Substitutions in a minibinder directed at a KTSC domain

The target is a KTSC domain-containing protein from Caballeronia, and its sequence here may represent a single domain: MQPYRNLAGNSGVEAFDILRDGIKVRFVSGGTYLYDYRVPGRTRVEEMKQLARAGRGLSTYIAKFGAEYAEKID

The starting design is a minibinder of 83 residues: SPEARKELRELVAEALRLGKLDPNSPEVKEQARKIADFARKNYDPNSPSSEVAQAMFEVGAELGVDEELVANIALVVEDILHQ

The two are predicted to dock like this:
């Protein structure tokens, strides 16, 4: 997984992995979650990818708009 | 209701205080469970996580707290609600 830059300094996201049709997100609190085009859908997944690459705003976006995930990996 | 909103404000404020001490502590997780229970009691059982998250961000703004800190707690609450 690629480390999340955490430019704000207080994000609960630790790392992420960008997939063709999804994104895996690992949180500081524990757990890794898959978000894909099935759940929560393409629009939300693509926004998550943009925020992950930017290193800012991903945890807030997920909390506000992307609460559903396709799979909890661990 | 004003009573439910006051209850949520108190729950969120305590979660944020505990999270400053240790964000991975059992105490933070226990407080998040109380917020999850509040959500199940007060919101639509089919979408309690989206409603409680919005309310938590509103309460956080009233408390003057950084949204990222609110989001950290909200994500724990959401994980509990999916269990």
């Amino acid at each position: 997984m690629q480390p999340y830059r955490n430019l704000a300094g207080n994000s609960g996201v630790e790392a992420f992995d960008i997939l063709r049709d999804g994104i895996k997100v690992r949180f500081v609190s524990g757990g890794t979650y898959l978000y894909d085009y099935r759940v929560p859908g393409r629009t939300r997944v693509e926004e998550m990818k943009q925020l992950a690459r930017a290193g800012r705003g991903l945890s807030t976006y997920i909390a506000k708009f992307g609460a559903e995930y396709a799979e909890k990996i661990d | 209701s004003p009573e439910a909103r006051k209850e949520l404000r108190e729950l969120v404020a305590e979660a944020l205080r505990l999270g400053k001490l240790d964000p991975n502590s059992p105490e933070v997780k226990e407080q998040a469970r109380k917020i999850a229970d509040f959500a199940r009691k007060n919101y639509d059982p089919n979408s309690p996580s989206s409603e409680v998250a919005q309310a938590m961000f509103e309460v956080g703004a009233e408390l003057g707290v950084d949204e990222e800190l609110v989001a950290n707690i909200a994500l724990v609450v959401e994980d509990i609600l999916h269990q």

All structures and effects on binding are computed, and none has been measured.

Changing binder histidine 82 to tyrosine is predicted to hurt binding. In the starting design, which is the first parent, His82 lies on helix 4 and only grazes target Tyr69. Tyrosine offers a larger ring, but the variant cannot be placed reliably on the target, so no new contacts explain the loss.

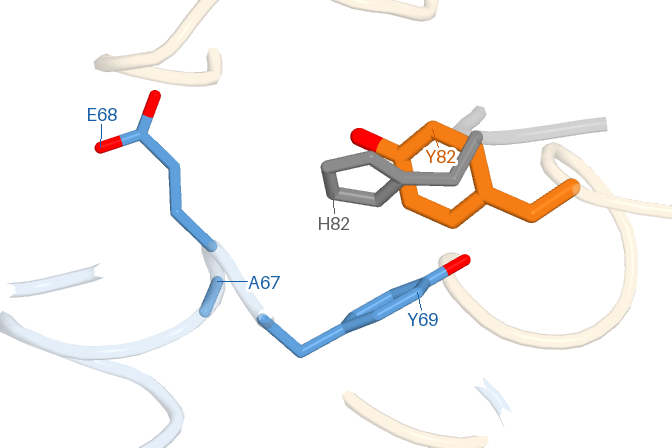
Histidine 82 to tyrosine beside target Ala67, Glu68 and Tyr69, with the old side chain in gray, the new one in orange and target residues in blue. Here and below, any dashes link polar atoms that lie close in one sampled model; the text counts only contacts that most of the models share.

With asparagine 24 to glutamate, glutamate 67 to aspartate and alanine 71 to aspartate on the binder, predicted binding falls far below the parent's. Asn24, in a loop, brushes target Val28 and Ser29. On helix 4, Glu67 forms a salt bridge with target Lys64, and Ala71 rests against target Thr60. The variant has no dependable bound arrangement. A shorter reach toward the lysine or a charge in place of a packed methyl group could be responsible, but the effects cannot be separated.

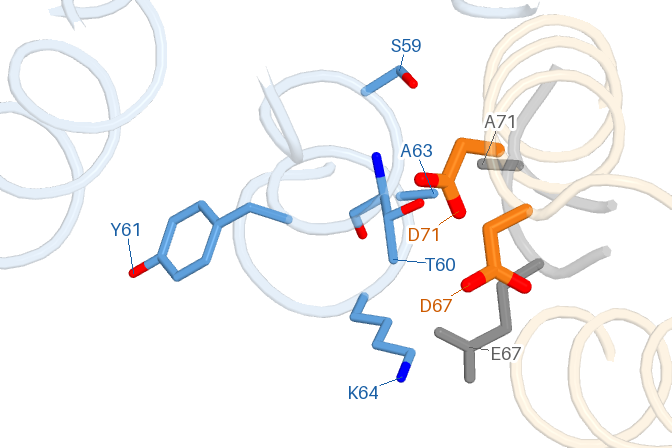
Alanine 71 to aspartate and glutamate 67 to aspartate, laid onto the parent's pose near target Ser59, Thr60 and Lys64.

If the binder takes phenylalanine 57 to tryptophan, alanine 74 to leucine and leucine 75 to valine, binding is expected to be poorer. Phe57, on helix 3, lies against target Thr60, Ala63 and Lys64. On helix 4, Ala74 just reaches target Ala63, while Leu75 sits among target Phe27, Ser59, Ile62 and Ala63. The variant's placement is uncertain, but the new side chains are all hydrophobic, which suggests a problem of size or shape.

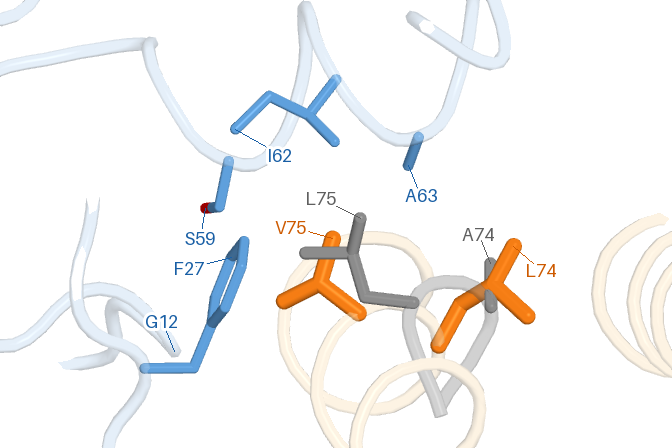
Leucine 75 to valine and alanine 74 to leucine, with target Phe27, Ser59, Ile62 and Ala63.

Modelled binding under phenylalanine 57 to tyrosine, glutamate 67 to lysine and alanine 71 to glycine is severely impaired. No convincing complex emerges, so any explanation rests on the parent's contacts. Lysine would put a positive charge beside target Lys64, glycine would remove the methyl group against target Thr60 and might loosen helix 4, and tyrosine would add a hydroxyl to a packed ring.

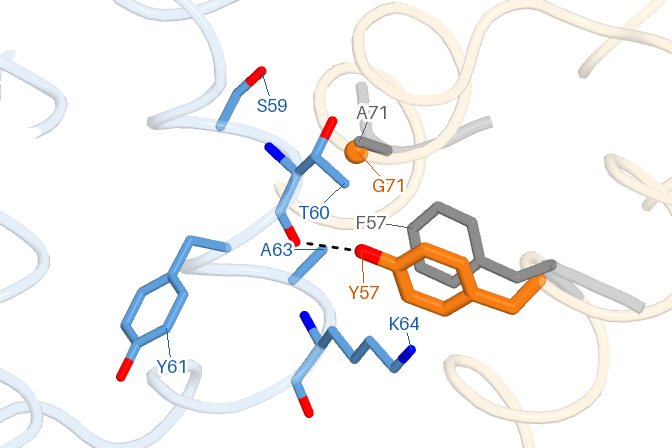
Phenylalanine 57 to tyrosine and alanine 71 to glycine, with target Thr60, Ala63 and Lys64.

Carrying phenylalanine 57 to tyrosine, glutamate 68 to aspartate and leucine 75 to tyrosine, the binder is predicted to engage the target far less readily. In the parent, binder Glu68 extends from helix 4 to lie against target Asn10 and hydrogen bond with target Ser59 and Thr60. Aspartate may be too short for these hydroxyls, and tyrosine too bulky for the site that Leu75 fills. Without a reliable complex, both ideas remain inferences.

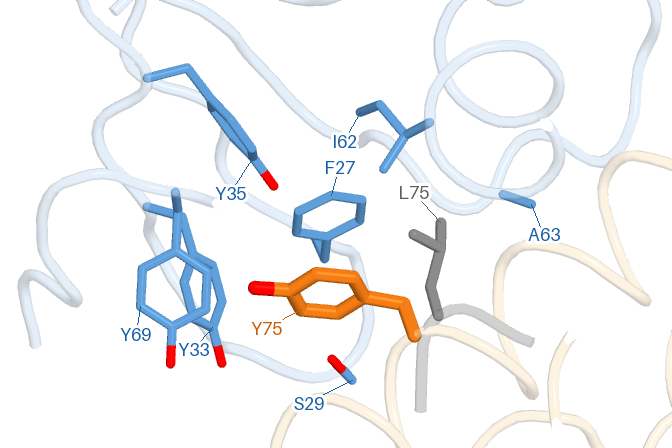
Leucine 75 to tyrosine among target Phe27, Tyr33, Ile62 and Ala63.

The prediction for alanine 53 to asparagine, glutamate 67 to glutamine and glutamate 78 to isoleucine is a loss of binding. Binder Ala53, on helix 3, makes marginal contact with target Ala63, and Glu78, on helix 4, leans on target Ala67. Glutamine also removes the charge that pairs with target Lys64. The variant is not docked with confidence, and no single substitution can be blamed.

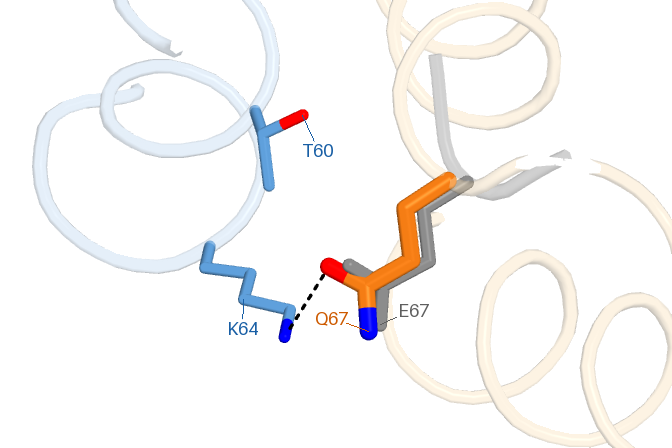
Glutamate 67 to glutamine beside target Thr60 and Lys64.

Changing aspartate 79 to histidine is predicted to help binding. Binder Asp79, on helix 4, hydrogen bonds with target Tyr33 and forms a salt bridge with target Lys72. Histidine gives up these interactions and packs against target Phe27 and Tyr33, which suggests that this aromatic patch suits a ring better than a carboxylate. Elsewhere, binder Glu67 gains contact with target Thr60, and binder His82 gains a backbone hydrogen bond with target Tyr69. This variant becomes the parent.

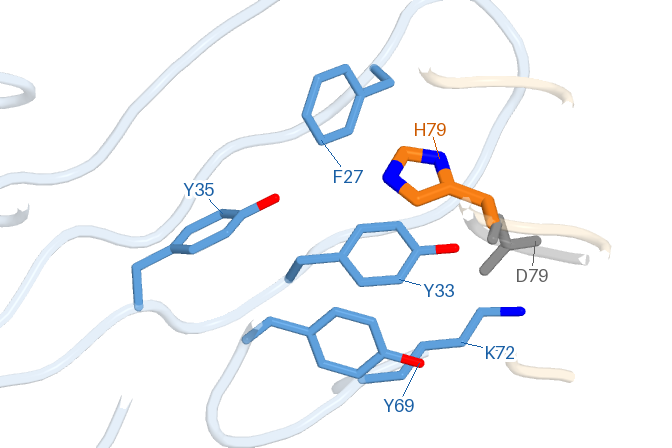
Aspartate 79 to histidine, with target Phe27, Tyr33 and Lys72.

With histidine 82 to tyrosine on the new parent, predicted binding is about level. Tyrosine keeps the backbone hydrogen bond and the packing with target Tyr69, and spreads onto target Ala67 and Glu68. The broader contact brings no clear advantage, and His82 is retained. The same substitution is unfavorable in the starting design, so its effect appears to depend on the residue at binder position 79.

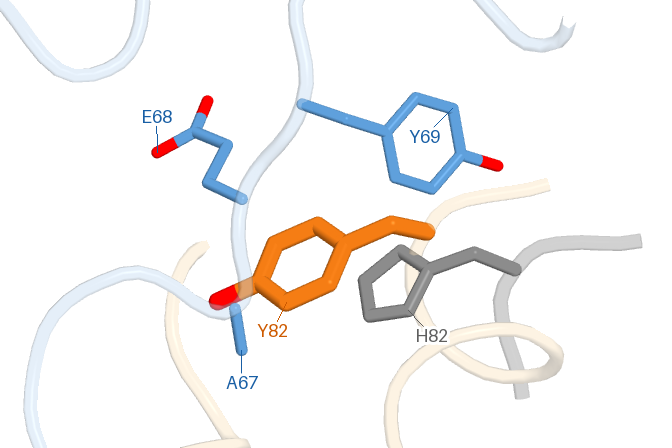
Histidine 82 to tyrosine against target Ala67, Glu68 and Tyr69.

If binder glutamate 67 is changed to threonine, binding is expected to be poorer. The salt bridge with target Lys64 disappears, and the packing against target Thr60 dwindles to a glancing touch. Threonine is probably too short to serve either partner well.

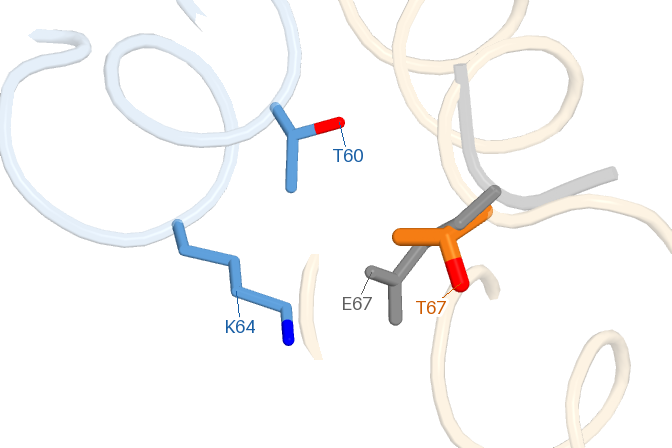
Glutamate 67 to threonine beside target Thr60 and Lys64.

Computed binding under alanine 53 to valine, asparagine 72 to aspartate and leucine 75 to valine is impaired. Val53, like alanine, only skims target Ala63. Binder Asn72, on helix 4, rests on target Gly12 in this parent, whereas aspartate hydrogen bonds with the backbone of that glycine and with target Ser59. Val75 still meets target Phe27, Ile62 and Ala63 but loses Ser59. Looser packing or the cost of burying a charge may outweigh the new hydrogen bonds.

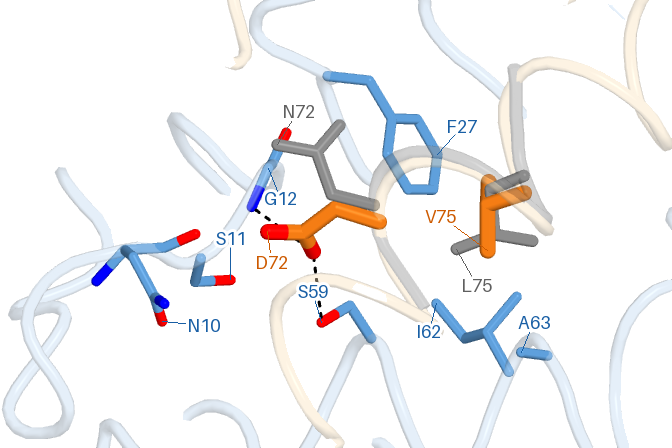
Leucine 75 to valine and asparagine 72 to aspartate, with target Gly12, Phe27, Ser59, Ile62 and Ala63.

Carrying glutamate 67 to glutamine alone, the binder is predicted to bind much as before. Glutamine stays against target Thr60 and replaces the salt bridge to target Lys64 with a hydrogen bond, although binder His82 loses its backbone hydrogen bond with target Tyr69. Set beside the threonine variant, this suggests that length and a polar tip matter more here than charge. The parent keeps Glu67.

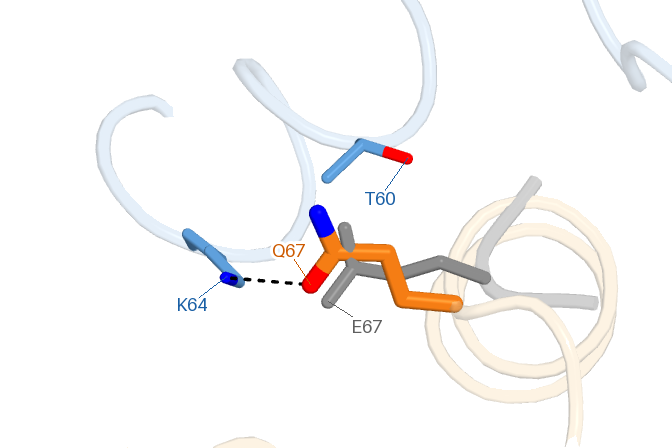
Glutamate 67 to glutamine, with target Thr60 and Lys64.

The prediction for glutamate 68 to alanine, asparagine 72 to aspartate and histidine 79 back to aspartate is a large loss of binding. Alanine cannot make the hydrogen bonds that binder Glu68 forms in this parent with target Ser59, Thr60 and the backbone of Gly57. The reversion also takes the ring away from target Phe27 and Tyr33, and Asp72 adds a charge near target Gly12. No trustworthy complex results, and each substitution may contribute.

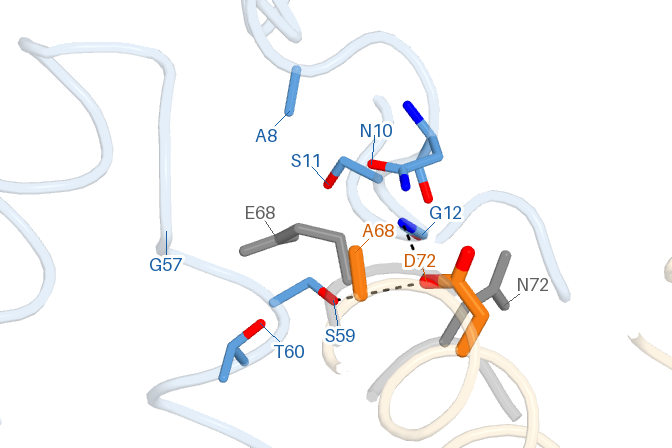
Glutamate 68 to alanine and asparagine 72 to aspartate, with target Asn10, Gly12, Gly57, Ser59 and Thr60.

Changing binder alanine 74 to methionine is predicted to hurt binding. Methionine packs against target Ala63, which alanine scarcely reaches, so the contacts do not explain the loss. One possibility is that confining a long, flexible side chain costs more than this contact returns.

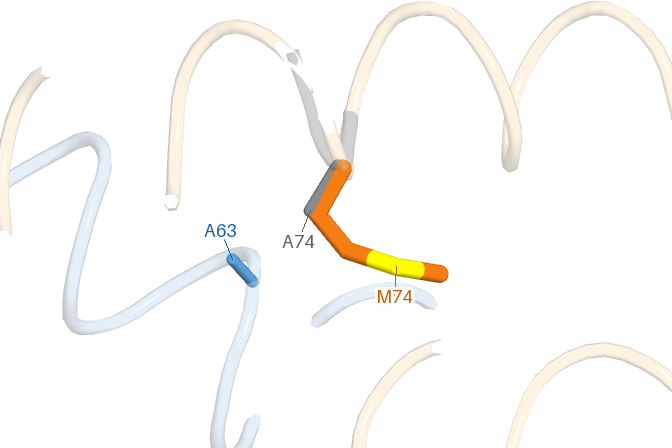
Alanine 74 to methionine beside target Ala63.

With aspartate 66 to valine on the binder, predicted binding drops sharply relative to the parent. Asp66 lies in the loop just before helix 4 and hydrogen bonds with target Asn10. The valine side chain cannot do so, and the variant has no well-defined position on the target. This lone substitution marks the position as important, probably for the hydrogen bond and perhaps also because aspartate can stabilize the start of a helix.

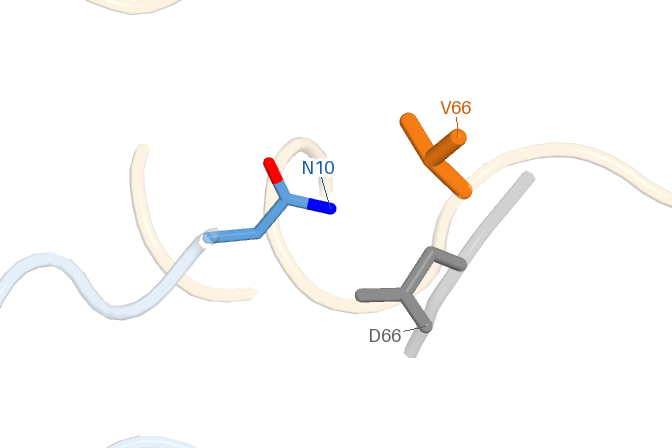
Aspartate 66 to valine, laid onto the parent's pose beside target Asn10.

If the binder takes aspartate 66 to glutamine, glutamate 68 to isoleucine and alanine 71 to leucine, binding is expected to be far poorer. The substitutions alter the residue bonded to target Asn10, remove the carboxylate bonded to target Gly57, Ser59 and Thr60, and add bulk where Ala71 fits against Ser59 and Thr60. Lost hydrogen bonds and crowding are plausible causes, though the modelled complex is too uncertain to show either.

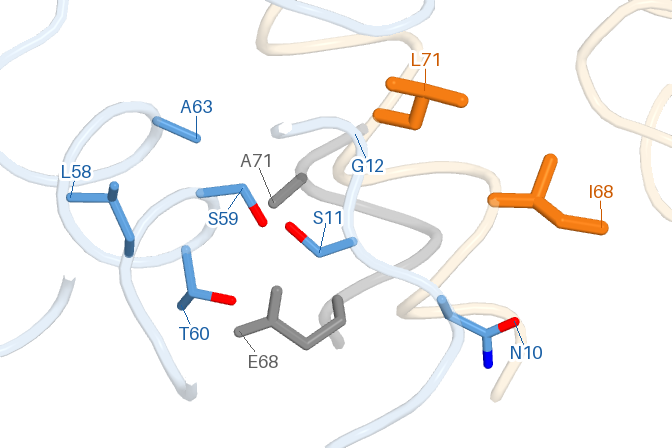
Glutamate 68 to isoleucine and alanine 71 to leucine, laid onto the parent's pose near target Asn10, Ser59 and Thr60.

Modelled binding under asparagine 72 to histidine, glutamate 78 to leucine and histidine 82 to tyrosine is improved. Where Asn72 simply rests on target Gly12, histidine covers target Ser11 and Gly12 and hydrogen bonds with the backbone of Asn10. Leu78 only brushes target Ala63 and Ala67, a lighter contact with Ala67 than glutamate makes. Tyr82 lies against target Ala67 and Tyr69 without the earlier backbone hydrogen bond. The fit of His72 to the target loop is a plausible source of the gain, but it is not tested alone. All three substitutions pass into the new parent.

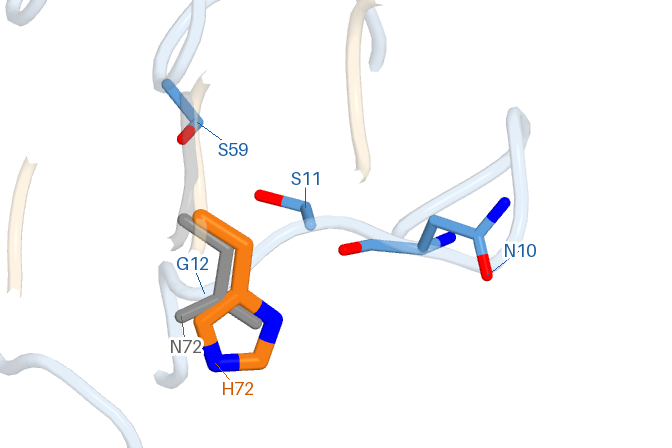
Asparagine 72 to histidine, with target Asn10, Ser11, Gly12 and Ser59.

Carrying lysine 20 to leucine, glutamine 54 to glycine and valine 76 to isoleucine, the binder is predicted to engage the target far more readily. Positions 20, on helix 1, and 54, on helix 3, have no persistent target contact before or after. On helix 4, the longer Ile76 settles against target Ser29, which valine hardly reaches. Binder Leu78 now packs against target Gly66 and Ala67, and binder Tyr82 hydrogen bonds with the backbone of Gly66. The helix may seat more closely, through the isoleucine or through adjustments within the binder, but the credit cannot be divided. All three substitutions are kept.

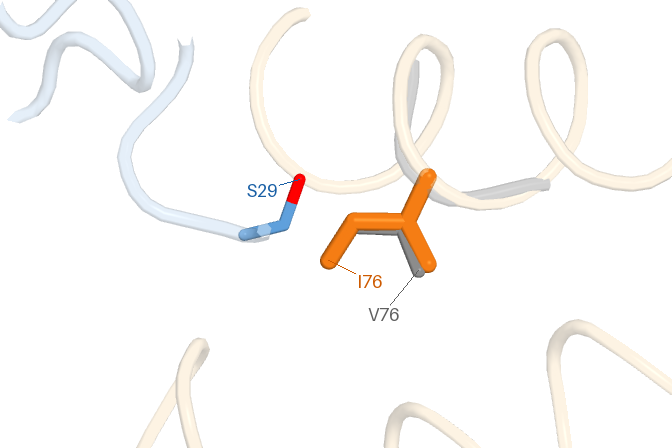
Valine 76 to isoleucine beside target Ser29.

This last variant is the best design overall, with a confidently modelled interface and predicted binding far better than that of the starting design. Its sequence is: SPEARKELRELVAEALRLGLLDPNSPEVKEQARKIADFARKNYDPNSPSSEVAGAMFEVGAELGVDEELVAHIALIVLHILYQ

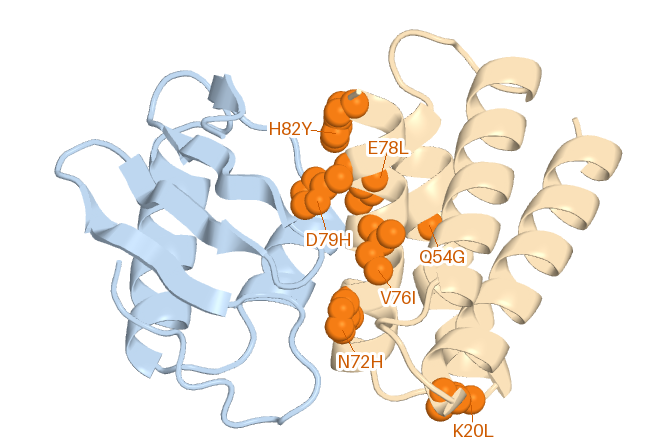
The final complex, with the target in pale blue, the binder in pale orange and the side chains that differ from the start as orange spheres.

The predictions favor a binder that meets this target mainly through helix 4, supported by Phe57 against target Ala63 and Lys64. At the start of the helix they favor polar side chains: Asp66 for target Asn10, Glu68 for target Ser59 and Thr60, and a long glutamate or glutamine at position 67 for target Lys64. In the middle, the best design has a small Ala71 against target Ser59 and Thr60, His72 on the target loop from Asn10 to Gly12, Leu75 among target Phe27, Ile62 and Ala63, and Ile76 on target Ser29, although the evidence for these and for Phe57 comes only from combined substitutions. Toward the end, histidine is preferred to aspartate at position 79, against target Phe27 and Tyr33, and in its company Leu78 and Tyr82 cover the target loop from Gly66 to Tyr69.

The predictions disfavor valine at binder position 66, threonine at 67 and methionine at 74. Less directly, they argue against replacing binder Phe57, Glu68, Ala71 or Leu75, since every variant that does so is computed to bind less well than its parent.